Mutating a nanobody against molybdopterin-guanine dinucleotide biosynthesis protein B

The target is molybdopterin-guanine dinucleotide biosynthesis protein B from Larsenimonas rhizosphaerae.

Target sequence: MPHDSSPAPVVTLGISGFSNSGKTTLIEAMVSRMAGPSCIVVVIKHSHHHVVPFQPGSDSERFRSAGASDVLLSAANGLEQQGQWCPGVLPTLKELLNYAGKSAPDLVLLEGFKDVAGLPRLWLHRGNHLPSEQEEAYLARSLAVVTDYPALFPALTRLPLDNPDEVARWVQLWRAGFTSTNE

Starting nanobody, numbered sequentially along the chain: QVKLEESGGGSVQAGGSLRLSCAASGHLSNAIIMGWFRQVPGKEREGVARIQIDDGITWYADSVRDRFTISQDNAKNTVYLQMNSLKLEDTAIYYCTLRLGDRGNPFIEYYVWGQGTQVTVSS

Backbone model:
């Protein structure tokens, strides 16, 4: 697609929430909907734990099978990228984003990274319980809440946790709203 | 508008060298990275090399490492790709690219693509 049209912008989007909020499942579903010749998707995930690389059913395998062009897993004991394990490599977020650029992605999805300033993100909230003060602070900095209990968040943009197709569609519309800088 | 003008493509025998050039013009204050992708028709595009404009940090695909060198001339807003020891598999259309940052959000970027220049390597 050289020169003849303004392409959709390249964005980095966080998919954040507390443990067991459904981040991995949502990202897998979003990738399966969005990835293709017109939208190259890279997924980045950080874990504070040691991982055994290439386990069957791993998050990396799920994201690749869903269509991600690359999956960058940054763990306490190394880095997985381009299907290879690099023991002892512990990159910063800036380095991870640079590595993601090797695929020329249209979209980079960050699983987690809830404390990154300026990162546009969706916040996942599962369950019928009010957010804590800590969670409210994260929600205040988010584009939308993805939830199975939208009545808890009447003042926010709400997306259905149980309908990933709608979430993916919303993200594509949101992404398409950015203008090329050559305008 | 931002525009990219590519030159330097052509035909060469295996083992030979070519040098590609790409000149950027227009409003460039938010330019971040210039680089090169290549595409064989019917296949996905492949990143070849890129250079970060502000600090000169480079990256190369494994397939071209140690054979290709990217460099910049910031006074002319131009990048060059020196391609040595060319192989048959380097035959592709080569596209210059420029990544621009959004004014308000560092997590939003835009690609500008050149028209492409053919590189053909023959035995």
């Amino acid at each position: 697609m050289p020169h003849d049209s303004s392409p959709a912008p390249v964005v980095t989007l966080g998919i954040s929430g507390f443990s067991n909020s459904g981040k991995t499942t949502l990202i897998e579903a979003m990738v399966s909907r969005m990835a293709g010749p017109s939208c190259i998707v890279v997924v980045i995930k950080h874990s504070h734990h040691h991982v055994v690389p290439f386990q069957p059913g791993s998050d990396s395998e799920r994201f690749r099978s869903a269509g991600a062009s690359d999956v960058l897993l940054s763990a306490a004991n190394g880095l997985e990228q381009q299907g290879q394990w690099c023991p002892g490599v512990l990159p910063t977020l800036k380095e991870l984003l640079n590595y993601a650029g090797k695929s020329a992605p249209d979209l980079v999805l960050l699983e987690g990274f809830k404390d990154v300033a300026g990162l546009p993100r969706l916040w996942l909230h599962r369950g019928n319980h009010l957010p804590s003060e800590q969670e409210e602070a994260y929600l205040a900095r988010s584009l939308a809440v993805v939830t199975d209990y939208p009545a808890l968040f009447p003042a926010l943009t709400r997306l259905p946790l149980d309908n990933p197709d709608e979430v993916a569609r919303w993200v594509q519309l949101w992404r398409a709203g950015f203008t090329s800088t050559n305008e | 508008q931002v525009k990219l003008e590519e030159s330097g493509g052509g035909s060469v025998q295996a083992g030979g060298s070519l040098r590609l050039s790409c000149a950027a013009s227009g409003h460039l204050s938010n330019a971040i990275i210039m680089g090169w992708f290549r595409q064989v028709p019917g296949k996905e595009r492949e990143g070849v090399a890129r250079i970060q404009i502000d600090d000169g940090i480079t990256w190369y695909a494994d397939s071209v490492r140690d054979r290709f060198t990217i460099s910049q001339d910031n006074a002319k807003n131009t990048v060059y790709l020196q391609m040595n020891s060319l192989k048959l598999e380097d035959t592709a259309i080569y596209y210059c690219t420029l990544r621009l940052g959004d004014r308000g959000n560092p997590f939003i970027e835009y690609y500008v693509w050149g028209q492409g220049t053919q590189v053909t390597v023959s035995s």

Every structure and change in binding described here is a computer prediction, with nothing measured at the bench.

Would W59→E with F107→V compromise the starting nanobody's hold on the target? Yes, the hold is predicted to weaken. Binder W59, in CDR2, lies against target K102. Binder F107, in CDR3, makes a backbone hydrogen bond with target T12 and nestles among T12, L97, V116, G118, L119 and P120. Valine may be too small for this largely nonpolar pocket, but the candidate has no reliable modelled pose, and either mutation could be responsible. The starting design remains the parent, the best so far, on which the next candidate is built.

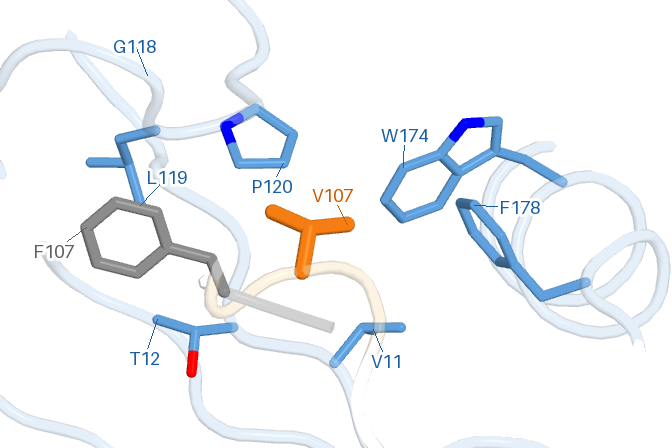
F107→V laid onto the parent's pose near target T12, L119 and P120, with the old side chain gray, the new one orange and target residues blue. In every panel, a dashed line is a polar contact in that particular model; the text follows the consensus of the predictions, so the two can differ.

Is there any binding benefit from F107→R alone? None; it is a predicted liability. With the phenyl ring gone from the pocket around target L97 and L119, the nanobody can no longer be placed with confidence. A likely reason is that arginine's charge is costly to bury among nonpolar groups.

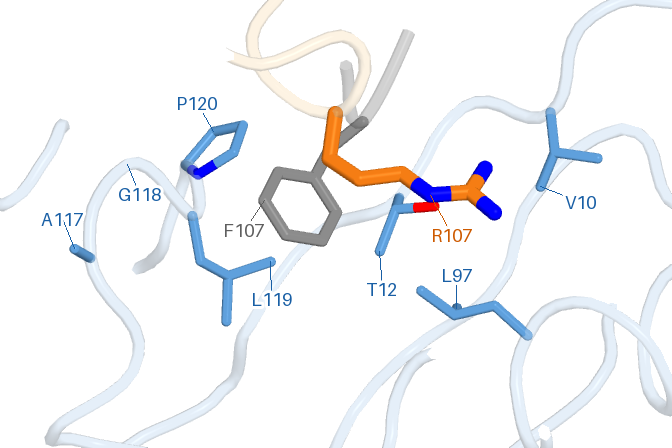
F107→R beside target T12, L97, L119 and P120.

What is the verdict on L100→F with E109→G? Unfavourable, with weaker binding expected. In the parent, L100 has no consistent target partner, while E109 bonds backbone to backbone with V10 on a target strand. The candidate's placement is uncertain. Glycine can make the same bond in principle, but its flexibility may loosen the pairing, and the new ring at 100 could also contribute.

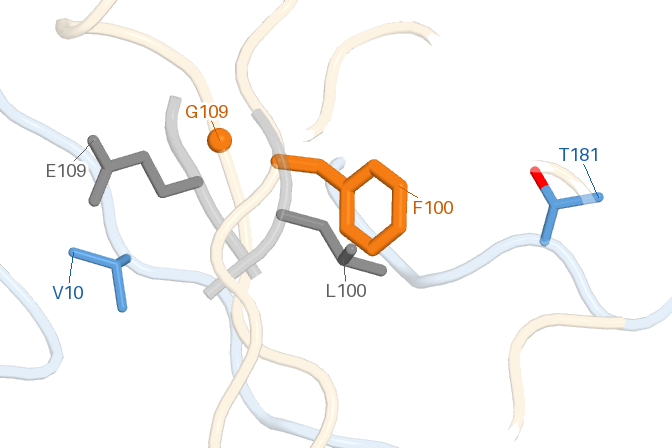
E109→G and L100→F with target V10 and T181.

How should L100→N, E109→L and Y110→G together compare with the parent? Binding is predicted to be impaired. Binder Y110 rests against target P9, F178, T179 and S180 and hydrogen bonds to the backbone of T179. Glycine removes that whole ring, which plausibly helps explain why no dependable pose emerges, though the other two mutations cannot be cleared.

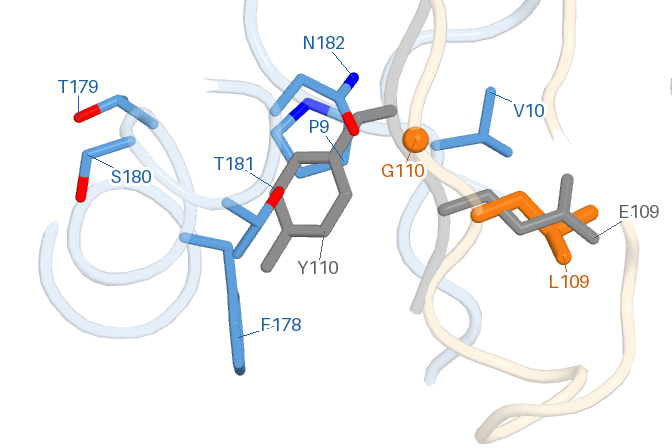
Y110→G and E109→L near target P9, V10, F178 and T179.

Would L100→I alone loosen the nanobody's grip? Unlikely; the predicted grip stays about the same. Neither of these similar side chains keeps a contact with the target. Elsewhere, binder Q52 gains a hydrogen bond to the backbone of target G101, while binder W59 loses touch with target K102, changes that may offset each other. The mutation is not kept.

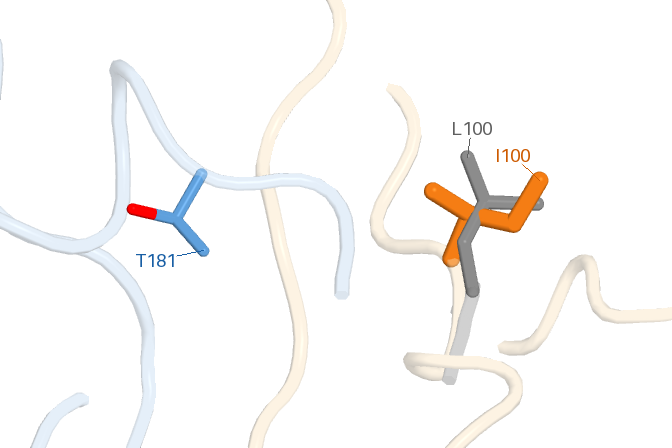
L100→I with target T181.

Does binding gain anything from the binder mutations G101→D and F107→N? No, the pair is computed to do harm. Binder G101 has no regular contact to lose, but F107 fills the pocket by target L119 and P120, and the candidate lacks a trustworthy pose. Small, polar asparagine seems a poor substitute for the ring, in keeping with the valine and arginine candidates, although the aspartate may add to the loss.

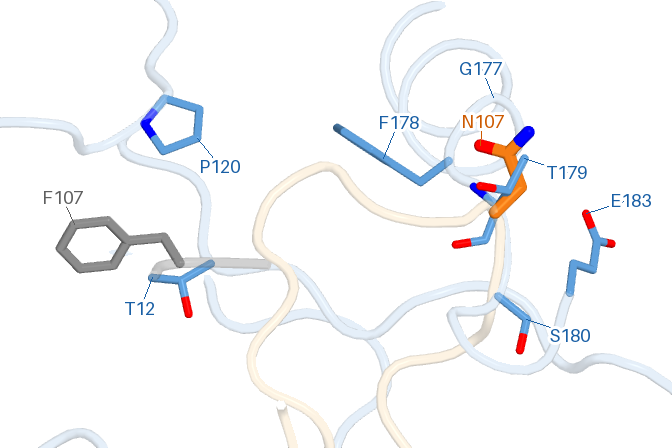
F107→N overlaid on the parent's pose, with target T12, P120 and F178.

How should we judge R50→G, N105→Q and Y111→N? Unfavourably, since modelled binding weakens. In the parent, R50 only grazes target N98, G101 and K102, and N105 just brushes target G118 and P120. Binder Y111 sits more firmly against target V10 and A104. Losing that aromatic cover is a reasonable suspect, but three mutations and an unresolved pose leave the cause open.

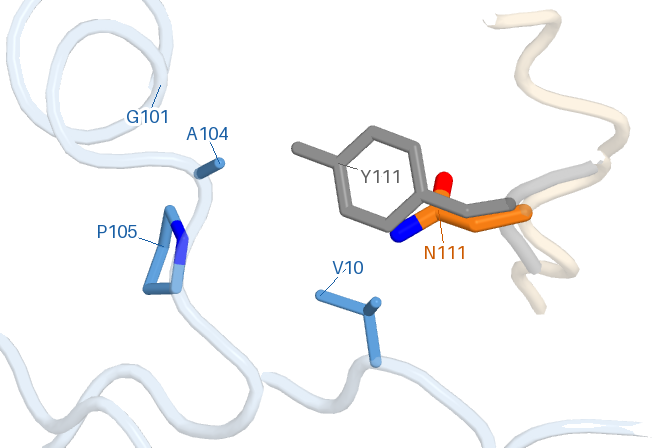
Y111→N placed on the parent's pose near target V10, G101 and A104.

Where should R50→W alone stand relative to the parent? Binding is expected to improve. Where arginine skimmed the target helix, tryptophan now lies against its N98. Other binder residues gain contacts too: F37 with target K102, V112 with target P7, and W113 with target A104. The broad ring may seat the helix better, and removing a positive charge near target K102 may help. This candidate becomes the parent.

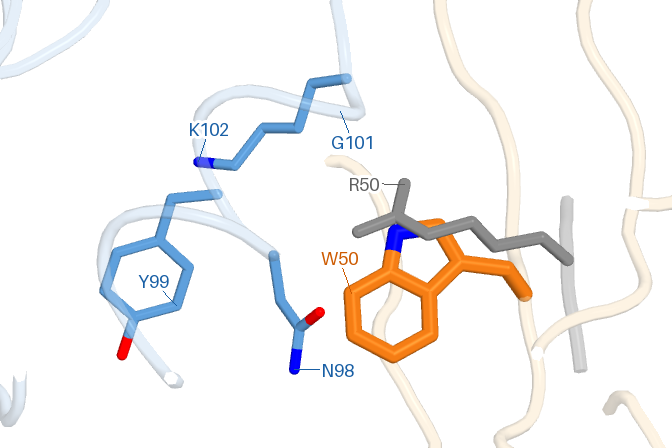
R50→W beside target N98, Y99, G101 and K102.

Would L100→Y, D102→V and Y111→F compromise the new parent's hold? Unlikely; the hold is predicted to tighten. Binder Y100 reaches target P7, offering an aromatic face of the kind proline often favours, while binder V112 gives up that contact. Binder position 102 still has no stable partner. F111 keeps the tyrosine's backbone bond to target A8 and its packing against V10 and A104. New hydrogen bonds join binder R99 to target N98 and binder Y110 to the backbone of target F178. The credit cannot be divided, and all three mutations are carried forward.

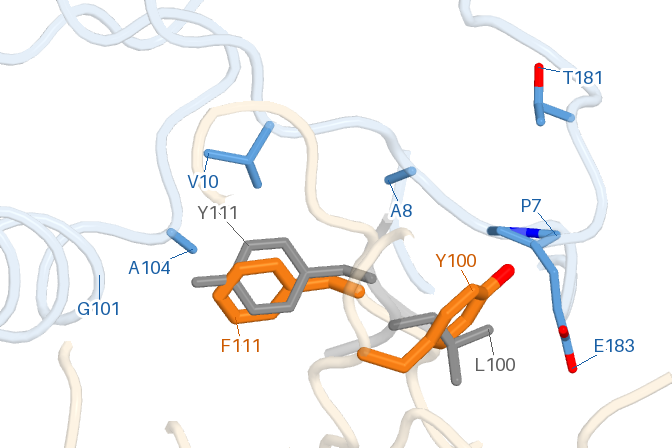
Y111→F and L100→Y with target P7, A8, V10 and A104.

Is there any benefit from I108→M? None; it is predicted to be a severe liability. Binder I108 fits against target V11 and F178, and with methionine no convincing pose remains. Both residues are hydrophobic, so shape probably matters here. Isoleucine is compact, branched and well suited to an extended backbone, whereas methionine is longer and more flexible.

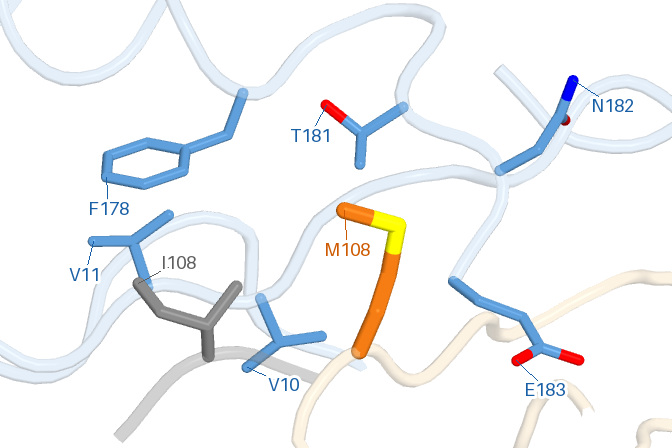
I108→M laid onto the parent's pose near target V10, V11 and F178.

What is the verdict on E109→S with F111→Y? Unfavourable, with weaker predicted binding. Both backbone bonds survive, from binder 109 to target V10 and from binder 111 to target A8. The restored tyrosine still covers target V10 and A104 and even adds a hydrogen bond to the backbone of target G101. These contacts do not explain the decline, and an extra hydrogen bond evidently guarantees no gain. The parent stays.

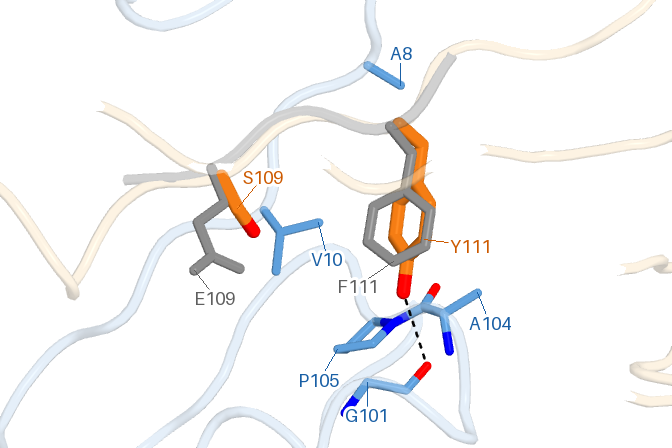
F111→Y and E109→S with target A8, V10, G101 and A104.

What should we expect of S29→R, I108→L and F111→Y against the parent? Binding is predicted to be greatly impaired. Binder S29, in CDR1, has no lasting target contact, whereas I108 meets target V11 and F178, and F111 meets target V10 and A104. The candidate cannot be reliably positioned. Leucine moves the branch point at 108, so the result fits the shape sensitivity suggested by methionine, without isolating it.

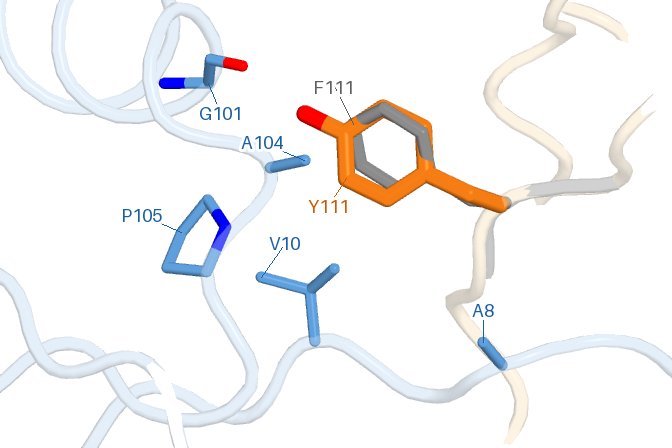
F111→Y overlaid on the parent's pose beside target A8, V10 and A104.

Would N30→H, E109→G and F111→S weaken the hold? Yes, and the computed loss is large. Binder N30 makes no consistent contact, but E109 and F111 pair with the target backbone at V10 and A8. Adding flexibility at one and stripping the ring from the other could undo that pairing, although the candidate's pose is too uncertain to show it.

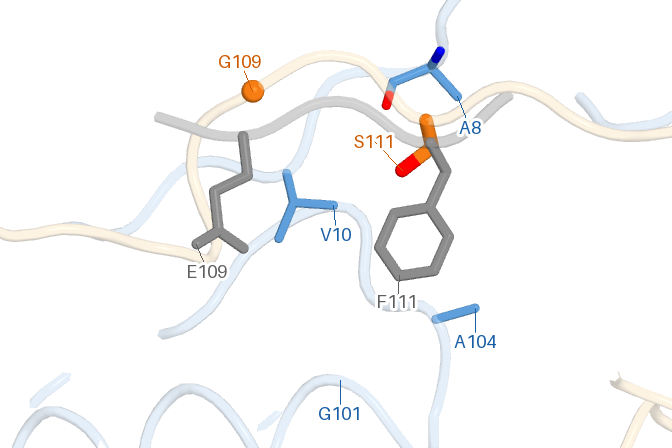
F111→S and E109→G placed on the parent's pose with target A8, V10 and A104.

Does binding profit from N30→R with Q52→Y? No, it is expected to suffer badly. Binder Q52 hydrogen bonds to target N98 in the parent, while N30 has no regular partner. A bulky tyrosine might crowd the target helix, or arginine might disturb CDR1. With no credible pose for the candidate, both remain guesses.

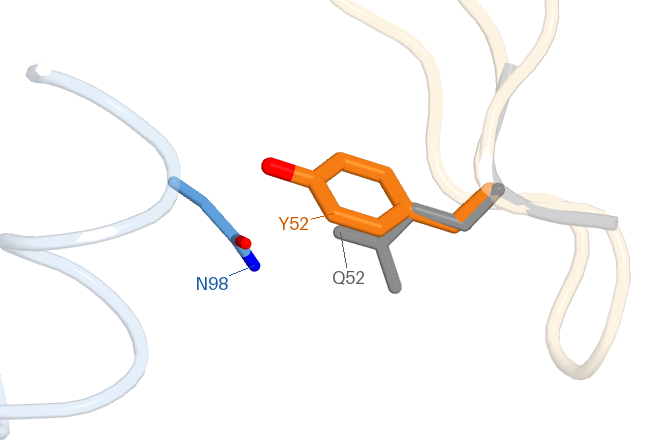
Q52→Y laid onto the parent's pose beside target N98.

And the verdict on W59→D with E109→S? Favourable: predicted binding improves. Binder D59 keeps the tryptophan's contact with target K102 and adds a salt bridge to it. S109 preserves the backbone bond with target V10. Binder F37 also gains contact with target S103, and binder R99 bonds to the backbone of target L97. The charge pair is an appealing explanation, though it is not tested alone; the earlier glutamate at 59 came with the loss of F107, which could have masked a benefit. Both mutations enter the parent.

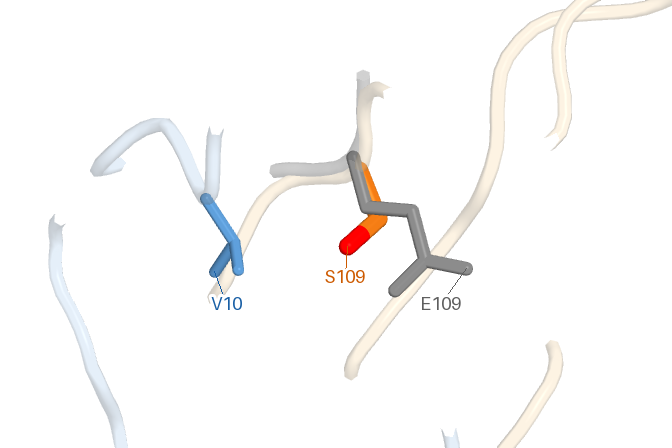
E109→S beside target V10.

How should M34→R with R99→H compare with this parent? Binding is expected to be improved. Binder position 34 has no persistent target contact before or after. H99 gives up arginine's bond to the backbone of target L97 and only brushes target G101. Binder Q52 loses its bond to target N98, and binder W113 its contact with target P2. The contacts do not account for the gain, but both mutations are kept.

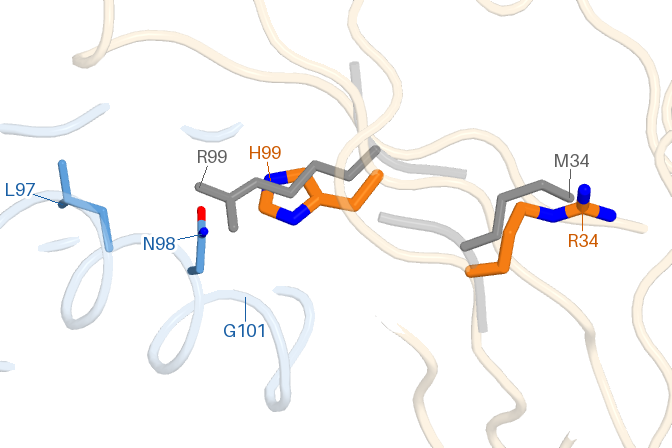
R99→H and M34→R with target L97, N98 and G101.

That candidate is the best overall, and is predicted to bind far better than the starting nanobody. It carries M34→R, R50→W, W59→D, R99→H, L100→Y, D102→V, E109→S and Y111→F.

Its sequence is: QVKLEESGGGSVQAGGSLRLSCAASGHLSNAIIRGWFRQVPGKEREGVAWIQIDDGITDYADSVRDRFTISQDNAKNTVYLQMNSLKLEDTAIYYCTLHYGVRGNPFISYFVWGQGTQVTVSS

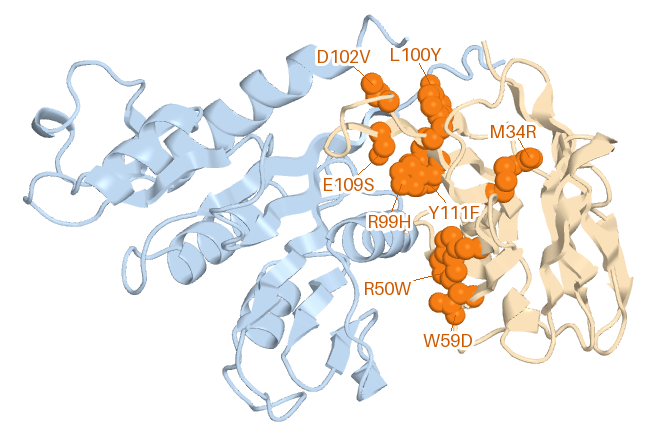
The whole final complex, with the target pale blue, the binder pale orange and side chains that differ from the start as orange spheres.

What, then, does this target want from a binder? The predictions favour a CDR3 that runs along the target strand, with backbone bonds from binder 107, 109 and 111 to target T12, V10 and A8. They favour phenylalanine at 107 for the pocket around target L97, L119 and P120, isoleucine at 108 against target V11 and F178, and an aromatic ring at 111, probably best phenylalanine, over target V10 and A104. Position 109 keeps its backbone bond as either glutamate or serine. In the best design, binder Y100, Y110 and V112 gather around target P7, with Y110 also covering P9.

Along the target helix, the predictions favour tryptophan at binder 50, which ends up against target K102 and bonded to its backbone, and probably aspartate at 59 to meet that lysine's charge. The binder's framework contributes as well, with F37 and W113 against target A104 and D62 hydrogen bonded to target Q84.

The clearest things the predictions disfavour are arginine at binder 107 and methionine at 108, each tested alone. Evidence from combined mutations also warns against small side chains at 107 or 111, leucine at 108, glycine at 109 or 110, and tyrosine at 52.